# Tuning an antibody Fv against a Bacillota cupin protein

The target is a cupin domain-containing protein from Bacillota, possibly just one domain of it. The Fv sits on a site made mostly of loops, with a short helical stretch alongside.

Target sequence: MENVKYVGKIDELPLIDCSEFIKGAEKRIIFGPGRFWDTHVMRCFKLAPGSVAPENQHPWEHQALCVGGKGKFVIGDTEYDIAGGSYMFVPGNIPHTFWNTSETEQLVIICIVPKEGDVNPLTASPEQKKFSFC

Starting Fv: VH: QVQLQESGPGLVKPSQTLSLTCSFSGFPFNTNQIAIGWIRQPSGKGLEWLAHILGDGKIMYNPSLKSRLTISKDTSKNQVSLKITSVTAADTAVYFCARVTTESVGFDSWGQGTLVTVSS VL: DIQMTQSTSSLSASVGDRVTITCRASQSVYGWFNWYQQKPGKAVKLLIYWAKSLHSGVPSRFSGSGSGTDYTLTISSLQQEDFATYFCQQTFSFPWTFGQGTKLEIK

Computed backbone of the complex, before any changes:
Amino acid sequence: MENVKYVGKIDELPLIDCSEFIKGAEKRIIFGPGRFWDTHVMRCFKLAPGSVAPENQHPWEHQALCVGGKGKFVIGDTEYDIAGGSYMFVPGNIPHTFWNTSETEQLVIICIVPKEGDVNPLTASPEQKKFSFC
Amino acid sequence: QVQLQESGPGLVKPSQTLSLTCSFSGFPFNTNQIAIGWIRQPSGKGLEWLAHILGDGKIMYNPSLKSRLTISKDTSKNQVSLKITSVTAADTAVYFCARVTTESVGFDSWGQGTLVTVSS
Amino acid sequence: DIQMTQSTSSLSASVGDRVTITCRASQSVYGWFNWYQQKPGKAVKLLIYWAKSLHSGVPSRFSGSGSGTDYTLTISSLQQEDFATYFCQQTFSFPWTFGQGTKLEIK
Repeated sequence: MENVKYVGKIDELPLIDCSEFIKGAEKRIIFGPGRFWDTHVMRCFKLAPGSVAPENQHPWEHQALCVGGKGKFVIGDTEYDIAGGSYMFVPGNIPHTFWNTSETEQLVIICIVPKEGDVNPLTASPEQKKFSFC
Repeated sequence: QVQLQESGPGLVKPSQTLSLTCSFSGFPFNTNQIAIGWIRQPSGKGLEWLAHILGDGKIMYNPSLKSRLTISKDTSKNQVSLKITSVTAADTAVYFCARVTTESVGFDSWGQGTLVTVSS
Repeated sequence: DIQMTQSTSSLSASVGDRVTITCRASQSVYGWFNWYQQKPGKAVKLLIYWAKSLHSGVPSRFSGSGSGTDYTLTISSLQQEDFATYFCQQTFSFPWTFGQGTKLEIK
């Protein structure tokens, strides 16, 4: 019998080490298919000082929340300052990137995408794996 | 407790179909977050990944063997099966089933293996 | 296909030794990389996943390192129960592939 846990801590969730793709990045899946949300994936990203997410563009949207730290977020041609309490919406098919501007603190972002916006590592192609971290 | 156990014929004649069954317990098998796969090891040699099937039914096959492999699941029996058609001596190996999840993308629970010998 | 090469097929060592086992991928696997331990008559065990994350229940004397094409498993102080065959594996590209194994023997 599976032990269902409705309340927990993000730091106790399995760590996906993203450092090979984005230096100093960590990813954890909070909710998703098979984990309380069948249509979307909620991810937590932690970016070390100096980390930069590569520019990305895709059909699906992002709904995101900055939990802590400070950084920059570029959506299309516009650059925004972000900090704890900031929210970010990335429309589909719009180029975007973000990076940690702190020299000492992690940038912590929660990001929601439709389920097709997060790759499944058990079936994904090498190309999908290279771009899944953003 | 997560447990997996293979069962198979032991001996199969060349050109016949090899059928294997993996019986498992201790985890749910109904999502795309978990797969059960088959890995084989010829005597004194390395491991070869053959296929895996996700809890939602999606399948990945080793491309070099795809034309001879069929993997399937029976959720009501907690079983995953593998068939290999047109076997030859090269298919003689110990066959393992094992679980892999999206958490680690590593085969984190293995059966003990079952030896299959292809001989006339 | 990505070939995984363990240059050493057999390695002799004594209890207490620091042991390193290496594995080279024919192209970068970007940390999609695991280590396994196999003993006769026992189930295969996952030791390390994501190149350097220690699997639950694995002793802390085991560690993984490396990136790109070159990966290393280290046992900091060899114990009697560590004599086994060790396999590397990549999960970056299908087919998923294993190294041929390194057998660690008691000296």

Numbering is sequential along each chain. Antibody residues are labelled heavy or light, and unlabelled residues belong to the target. Initially the heavy chain gathers around the N120 to T123 loop, while the light chain covers helical P126, K129 and K130 and reaches I16 and F21. Every structure, gain, loss and neutral result here is computed, not measured.

## 1. Heavy K58E + light F92W

Heavy K58 lies against T123, and light F92 against P126, K129 and K130. The variant is predicted to bind better and becomes the best design so far. Those contacts persist, and the larger tryptophan also reaches F21. That extra surface may help, but its effect cannot be separated from the charge reversal.

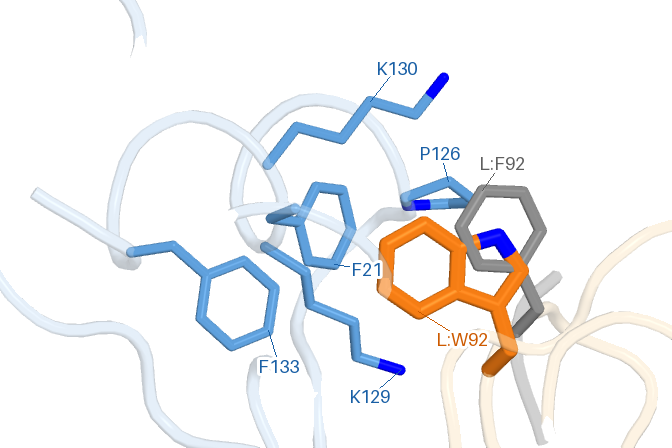
Light F92W beside F21, P126, K129 and K130, with the old side chain gray, the new one orange and target residues blue. Throughout, dashed lines are the polar contacts of just the one model drawn; only those that persist from model to model count as bonds in the text.

## 2. Heavy Q33D + heavy M60I + light W92F

Heavy Q33 touches P33 and G34, heavy M60 touches T123, and light W92 spans F21 and the helix. The result is a predicted loss. The pose shifts: isoleucine keeps T123, but aspartate only grazes the target, and light residues 30 and 92 both leave F21. No single mutation can be blamed.

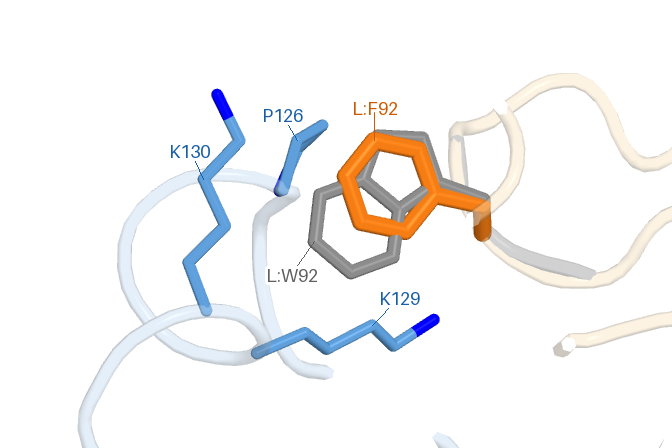
Light W92F near P126, K129 and K130, with the old binder laid onto the new pose.

## 3. Heavy N32Y + heavy E58R + heavy E103D

Heavy N32 hydrogen-bonds through its backbone to N120, heavy E58 contacts T123, and heavy E103 contacts P14. By the model, this variant is less likely to bind. Tyrosine keeps the bond and adds I29, but arginine hardly meets T123 and the shorter aspartate leaves P14. These losses may outweigh the addition.

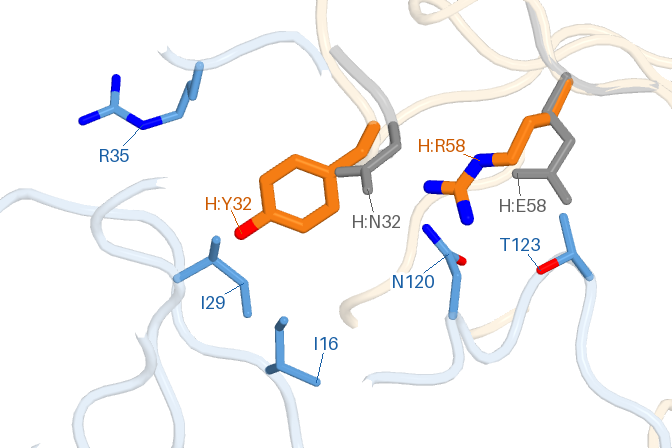
Heavy N32Y + heavy E58R near I29, N120 and T123, with the old binder overlaid on the new pose.

## 4. Heavy T102S + heavy E103Q + light W32F

Heavy T102 rests on P121 and L122, heavy E103 on P14, and light W32 on P121 and K129. The combination is predicted to be advantageous and is carried forward.

Both heavy positions keep their partners. Light F32 trades P121 for F21 and F133, light W50 also reaches F133, and light S53 hydrogen-bonds to the L15 backbone. The smaller ring may let the light chain settle against the target's aromatic residues.

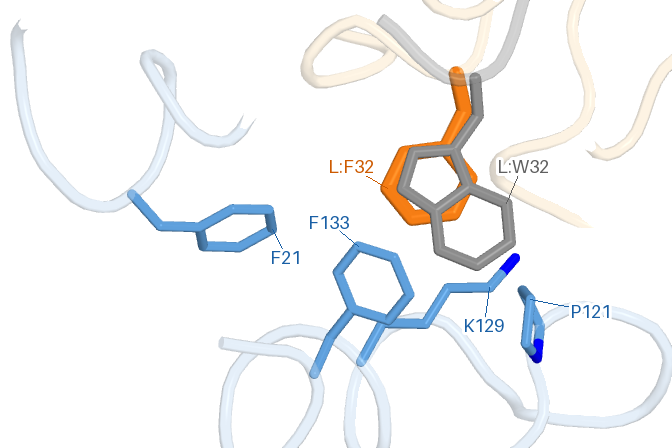
Light W32F among F21, P121, K129 and F133.

## 5. Heavy Q33D

Heavy Q33 now contacts P33. Mutating it alone gives a predicted gain, and the aspartate stays. It sits against G34, while elsewhere E2 gains a backbone hydrogen bond with heavy G26 and a salt bridge with heavy R99. The benefit may therefore be indirect. The same mutation was part of the predicted loss in variant 2, so a combined result can hide a useful change.

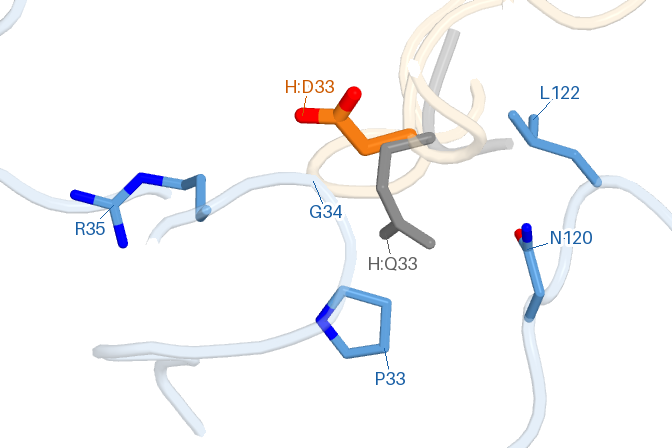
Heavy Q33D beside P33, G34 and R35.

## 6. Heavy D33T + heavy H52V

Heavy D33 touches G34, and heavy H52 hydrogen-bonds to the L122 backbone. This pair is predicted to bind worse. Threonine covers P33 and G34, but valine has no lasting contact, and heavy L54 slips off L122. A looser hold on that loop, or removal of the aspartate, could be responsible.

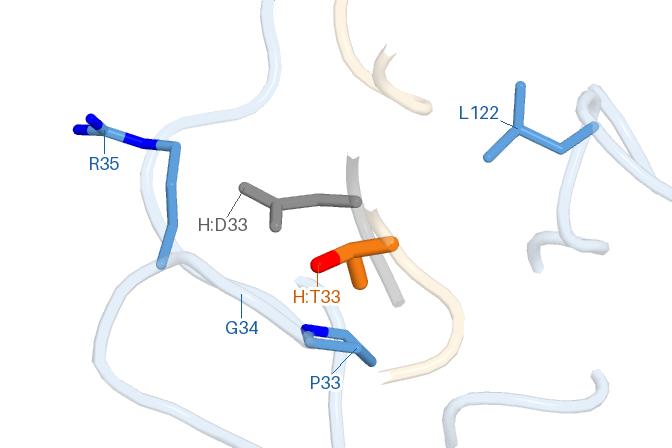
Heavy D33T near P33, G34, R35 and L122.

## 7. Heavy I34Y + heavy L54V + light W92F

Heavy I34 only brushes L122, heavy L54 covers L122 and T123, and light W92 meets F21 and the helix. Together the mutations are predicted to be damaging. Tyrosine gains a hydrogen bond to E2, but the shorter valine scarcely reaches its partners, phenylalanine misses F21, and heavy S102 loses P121. Thinner packing around L122 is a plausible cause.

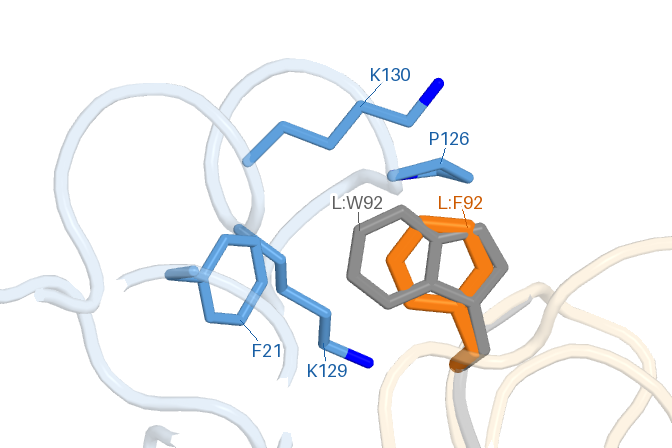
Light W92F with F21, P126, K129 and K130.

## 8. Heavy N32M + heavy H52I

Heavy N32 bonds to N120, and heavy H52 to the L122 backbone. The pair is predicted to be tolerated, with little change, and is not kept. Methionine retains the backbone bond and adds packing against P33 and N120, while isoleucine cannot make the histidine's hydrogen bond. The effects may cancel.

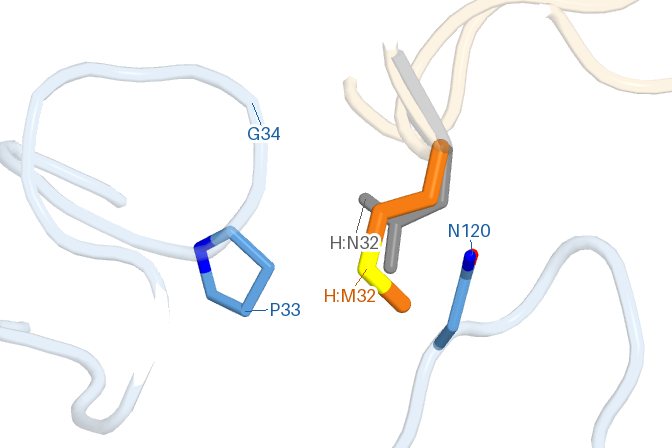
Heavy N32M beside P33, G34 and N120.

## 9. Heavy S104I + light W92F + light F94Q

Heavy S104 has no stable partner, light W92 contacts F21 and the helix, and light F94 lies on T123. The model makes this variant more likely to bind, and it becomes the best design so far.

Isoleucine meets the nonpolar ring of P14, glutamine hydrogen-bonds to the L122 backbone, and heavy Q103 gains R35. These additions probably more than offset light residues 32 and 92 leaving F21.

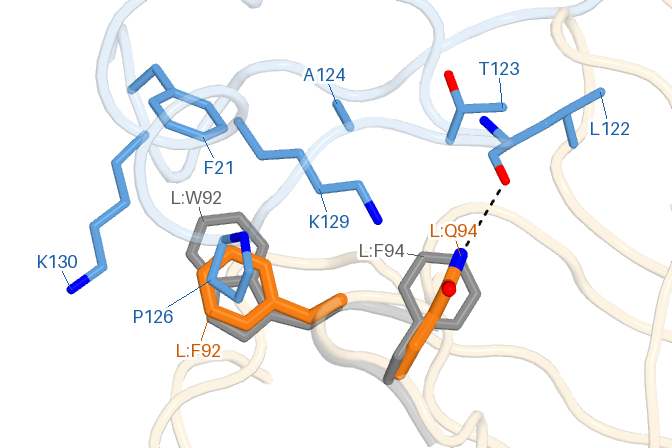
Light W92F + light F94Q near F21, L122, T123, P126 and K129.

## 10. Heavy N32D + light T91A

Heavy N32 and light T91 use their backbones to bond to N120 and K129, respectively. A predicted loss follows. Both bonds survive, heavy Q103 leaves R35, and new contacts appear elsewhere, so the contacts offer no clear explanation.

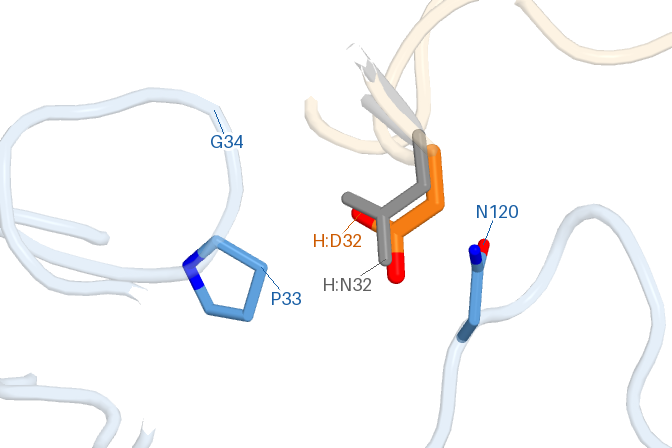
Heavy N32D next to P33, G34 and N120.

## 11. Heavy L54F + heavy S102T + light T91S

Heavy L54 touches L122 and T123, heavy S102 touches P121 and L122, and light T91 bonds to K129. The variant is predicted to bind far worse. Each position keeps its partners, yet heavy H52 loses its L122 bond and heavy E58 leaves T123. Added bulk may disturb the neighbours' fit around this loop.

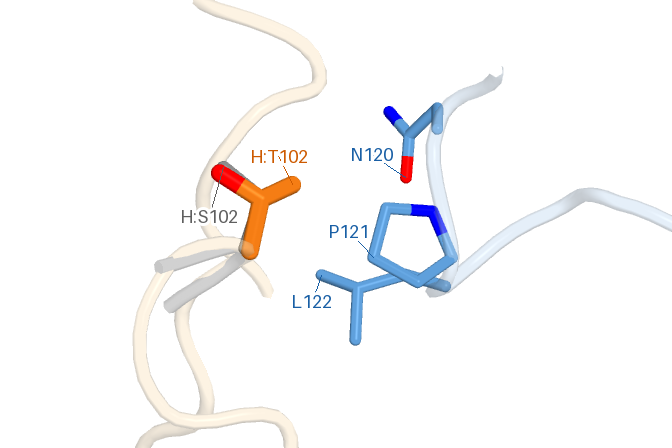
Heavy S102T against N120, P121 and L122.

## 12. Heavy S102T + heavy Q103E + heavy I104Q

Heavy S102 sits on P121 and L122. Heavy Q103 contacts P14 and R35 and bonds to the I29 backbone, while heavy I104 shares P14. The predicted loss is large.

Threonine keeps its contacts, but glutamate retains only P14, the new glutamine finds no steady partner, and the E2 contacts vanish. Glutamate lacks glutamine's side-chain hydrogen-bond donor, which may explain the missing I29 bond.

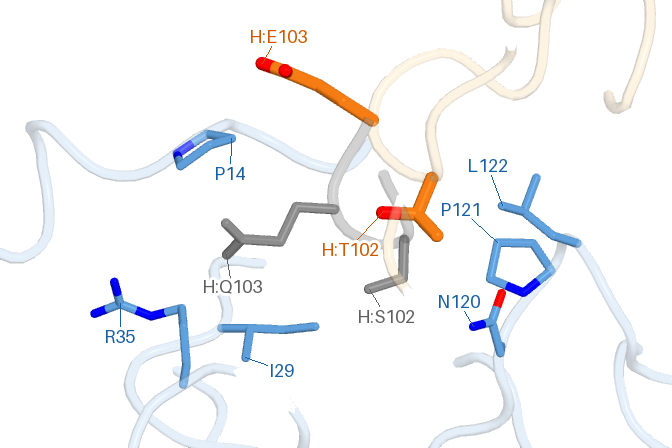
Heavy Q103E + heavy S102T near P14, I29, R35, P121 and L122.

## 13. Heavy D33Y

Heavy D33 lies against G34. Tyrosine here is predicted to be damaging, although it keeps G34 and adds P33. Packing does not explain this; a small acidic residue may be better suited to the neighbourhood of R35.

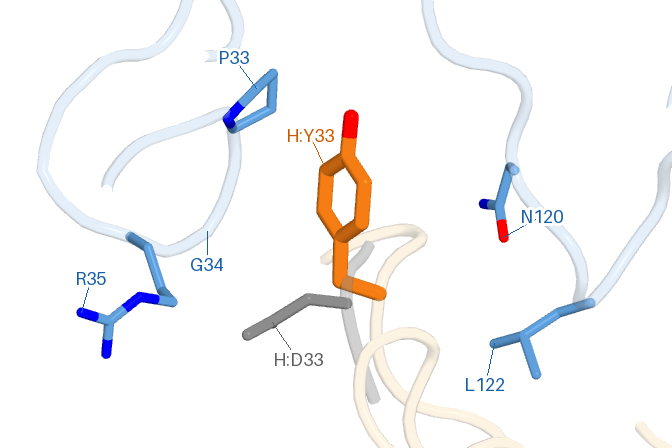
Heavy D33Y beside P33, G34 and R35.

## 14. Heavy N32T + heavy R99N + light S53P

Heavy N32 bonds to N120, heavy R99 pairs with E2, and light S53 bonds to the L15 backbone. The variant is less likely to bind, by the model. The N120 bond remains, but the E2 contacts disappear, and proline touches L15 without hydrogen bonding. The missing polar interactions are the likely cost.

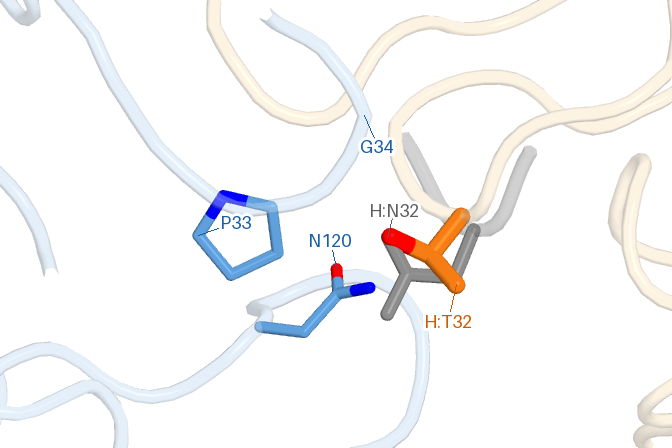
Heavy N32T near P33, G34 and N120.

## 15. Light Y30R

Light Y30 rests against F21 and K130. The mutation is predicted to be neutral, and tyrosine stays. Arginine keeps both contacts and adds E20, suggesting that its long side chain can stand in for the ring.

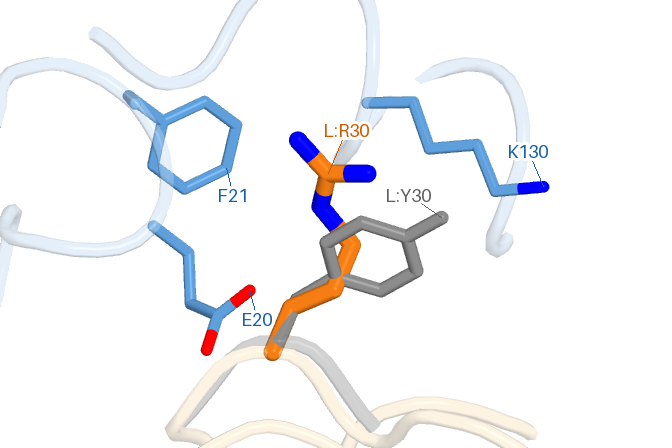
Light Y30R with E20, F21 and K130.

## 16. Heavy T31L + light K52Y

Heavy T31 contacts G34, and light K52 forms a salt bridge with D17. This pair is predicted to be severely damaging. Tyrosine still touches D17 but cannot pair with its charge, and leucine only skims G34. The lost salt bridge is a reasonable suspect, though neither mutation is tested alone.

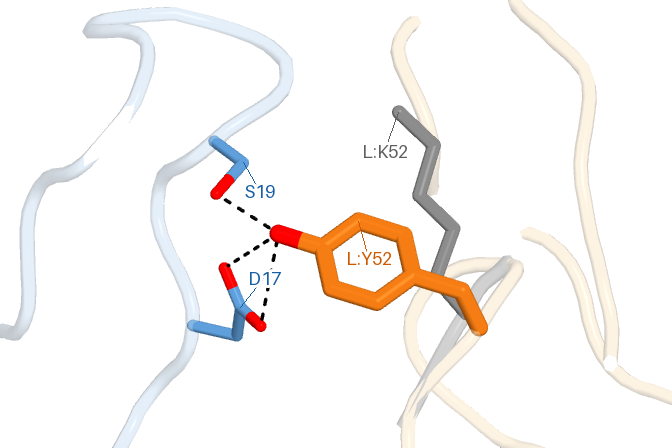
Light K52Y near D17 and S19, with the old binder superimposed on the new pose.

## 17. Light S53V + light F92W + light Q94T

Light S53 and light Q94 bond to the backbones of L15 and L122, and light F92 lies along the helix. The variant is predicted to bind worse. Tryptophan regains F21, but both side-chain hydrogen bonds go, as does that from heavy Q103 to I29. Extra aromatic contact apparently cannot compensate.

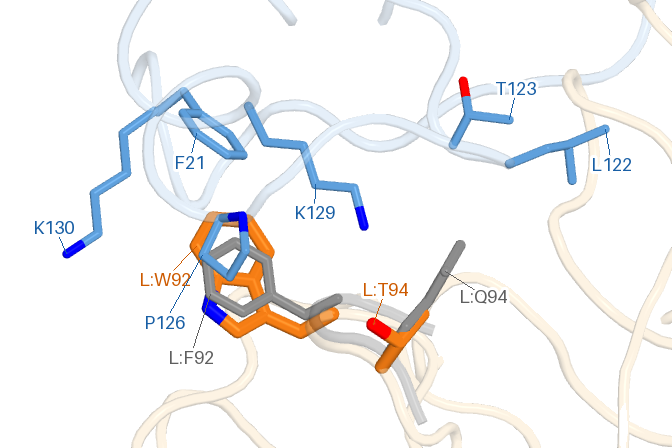
Light F92W + light Q94T near F21, L122, T123, P126 and K129.

## The resulting design and what the target wants

Variant 9 is the overall best and is predicted to bind far better than the start. It carries heavy Q33D + K58E + T102S + E103Q + S104I and light W32F + F94Q.

Final Fv: VH: QVQLQESGPGLVKPSQTLSLTCSFSGFPFNTNDIAIGWIRQPSGKGLEWLAHILGDGEIMYNPSLKSRLTISKDTSKNQVSLKITSVTAADTAVYFCARVTSQIVGFDSWGQGTLVTVSS VL: DIQMTQSTSSLSASVGDRVTITCRASQSVYGFFNWYQQKPGKAVKLLIYWAKSLHSGVPSRFSGSGSGTDYTLTISSLQQEDFATYFCQQTFSQPWTFGQGTKLEIK

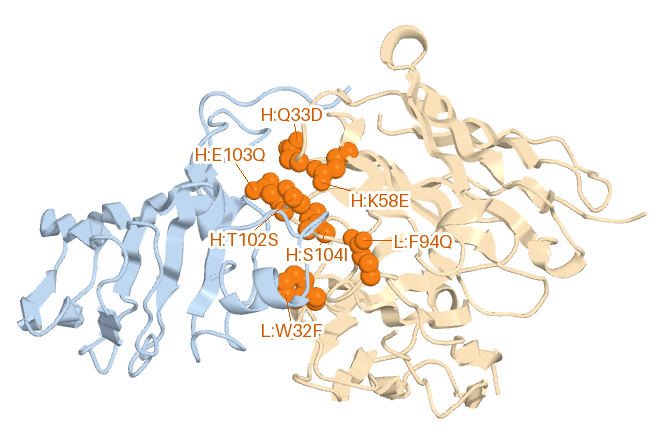
The final complex, with the target pale blue, the binder pale orange and side chains that differ from the start as orange spheres.

The predictions favor a close fit around P121 to T123: nonpolar heavy L54, M60, V100 and V105 and light W96, a small heavy S102, and hydrogen bonds to the L122 backbone from heavy H52 and light Q94. Aromatics at light 32, 50 and 92 cover the helix, I16 and F133, while heavy I104 supplies a nonpolar partner for P14.

Around that core, they favor aspartate at heavy 33, backbone-bonding side chains at heavy Q103 and light S53, and positive charges at heavy R99 and light K52, facing E2 and D17. Light 30 accepts tyrosine or arginine.

By the model, avoid removing those charge pairs, resizing heavy L54, or giving up the bonds to L15 and I29 for more surface contact. Most of these preferences come from combined mutations, so each is an inference.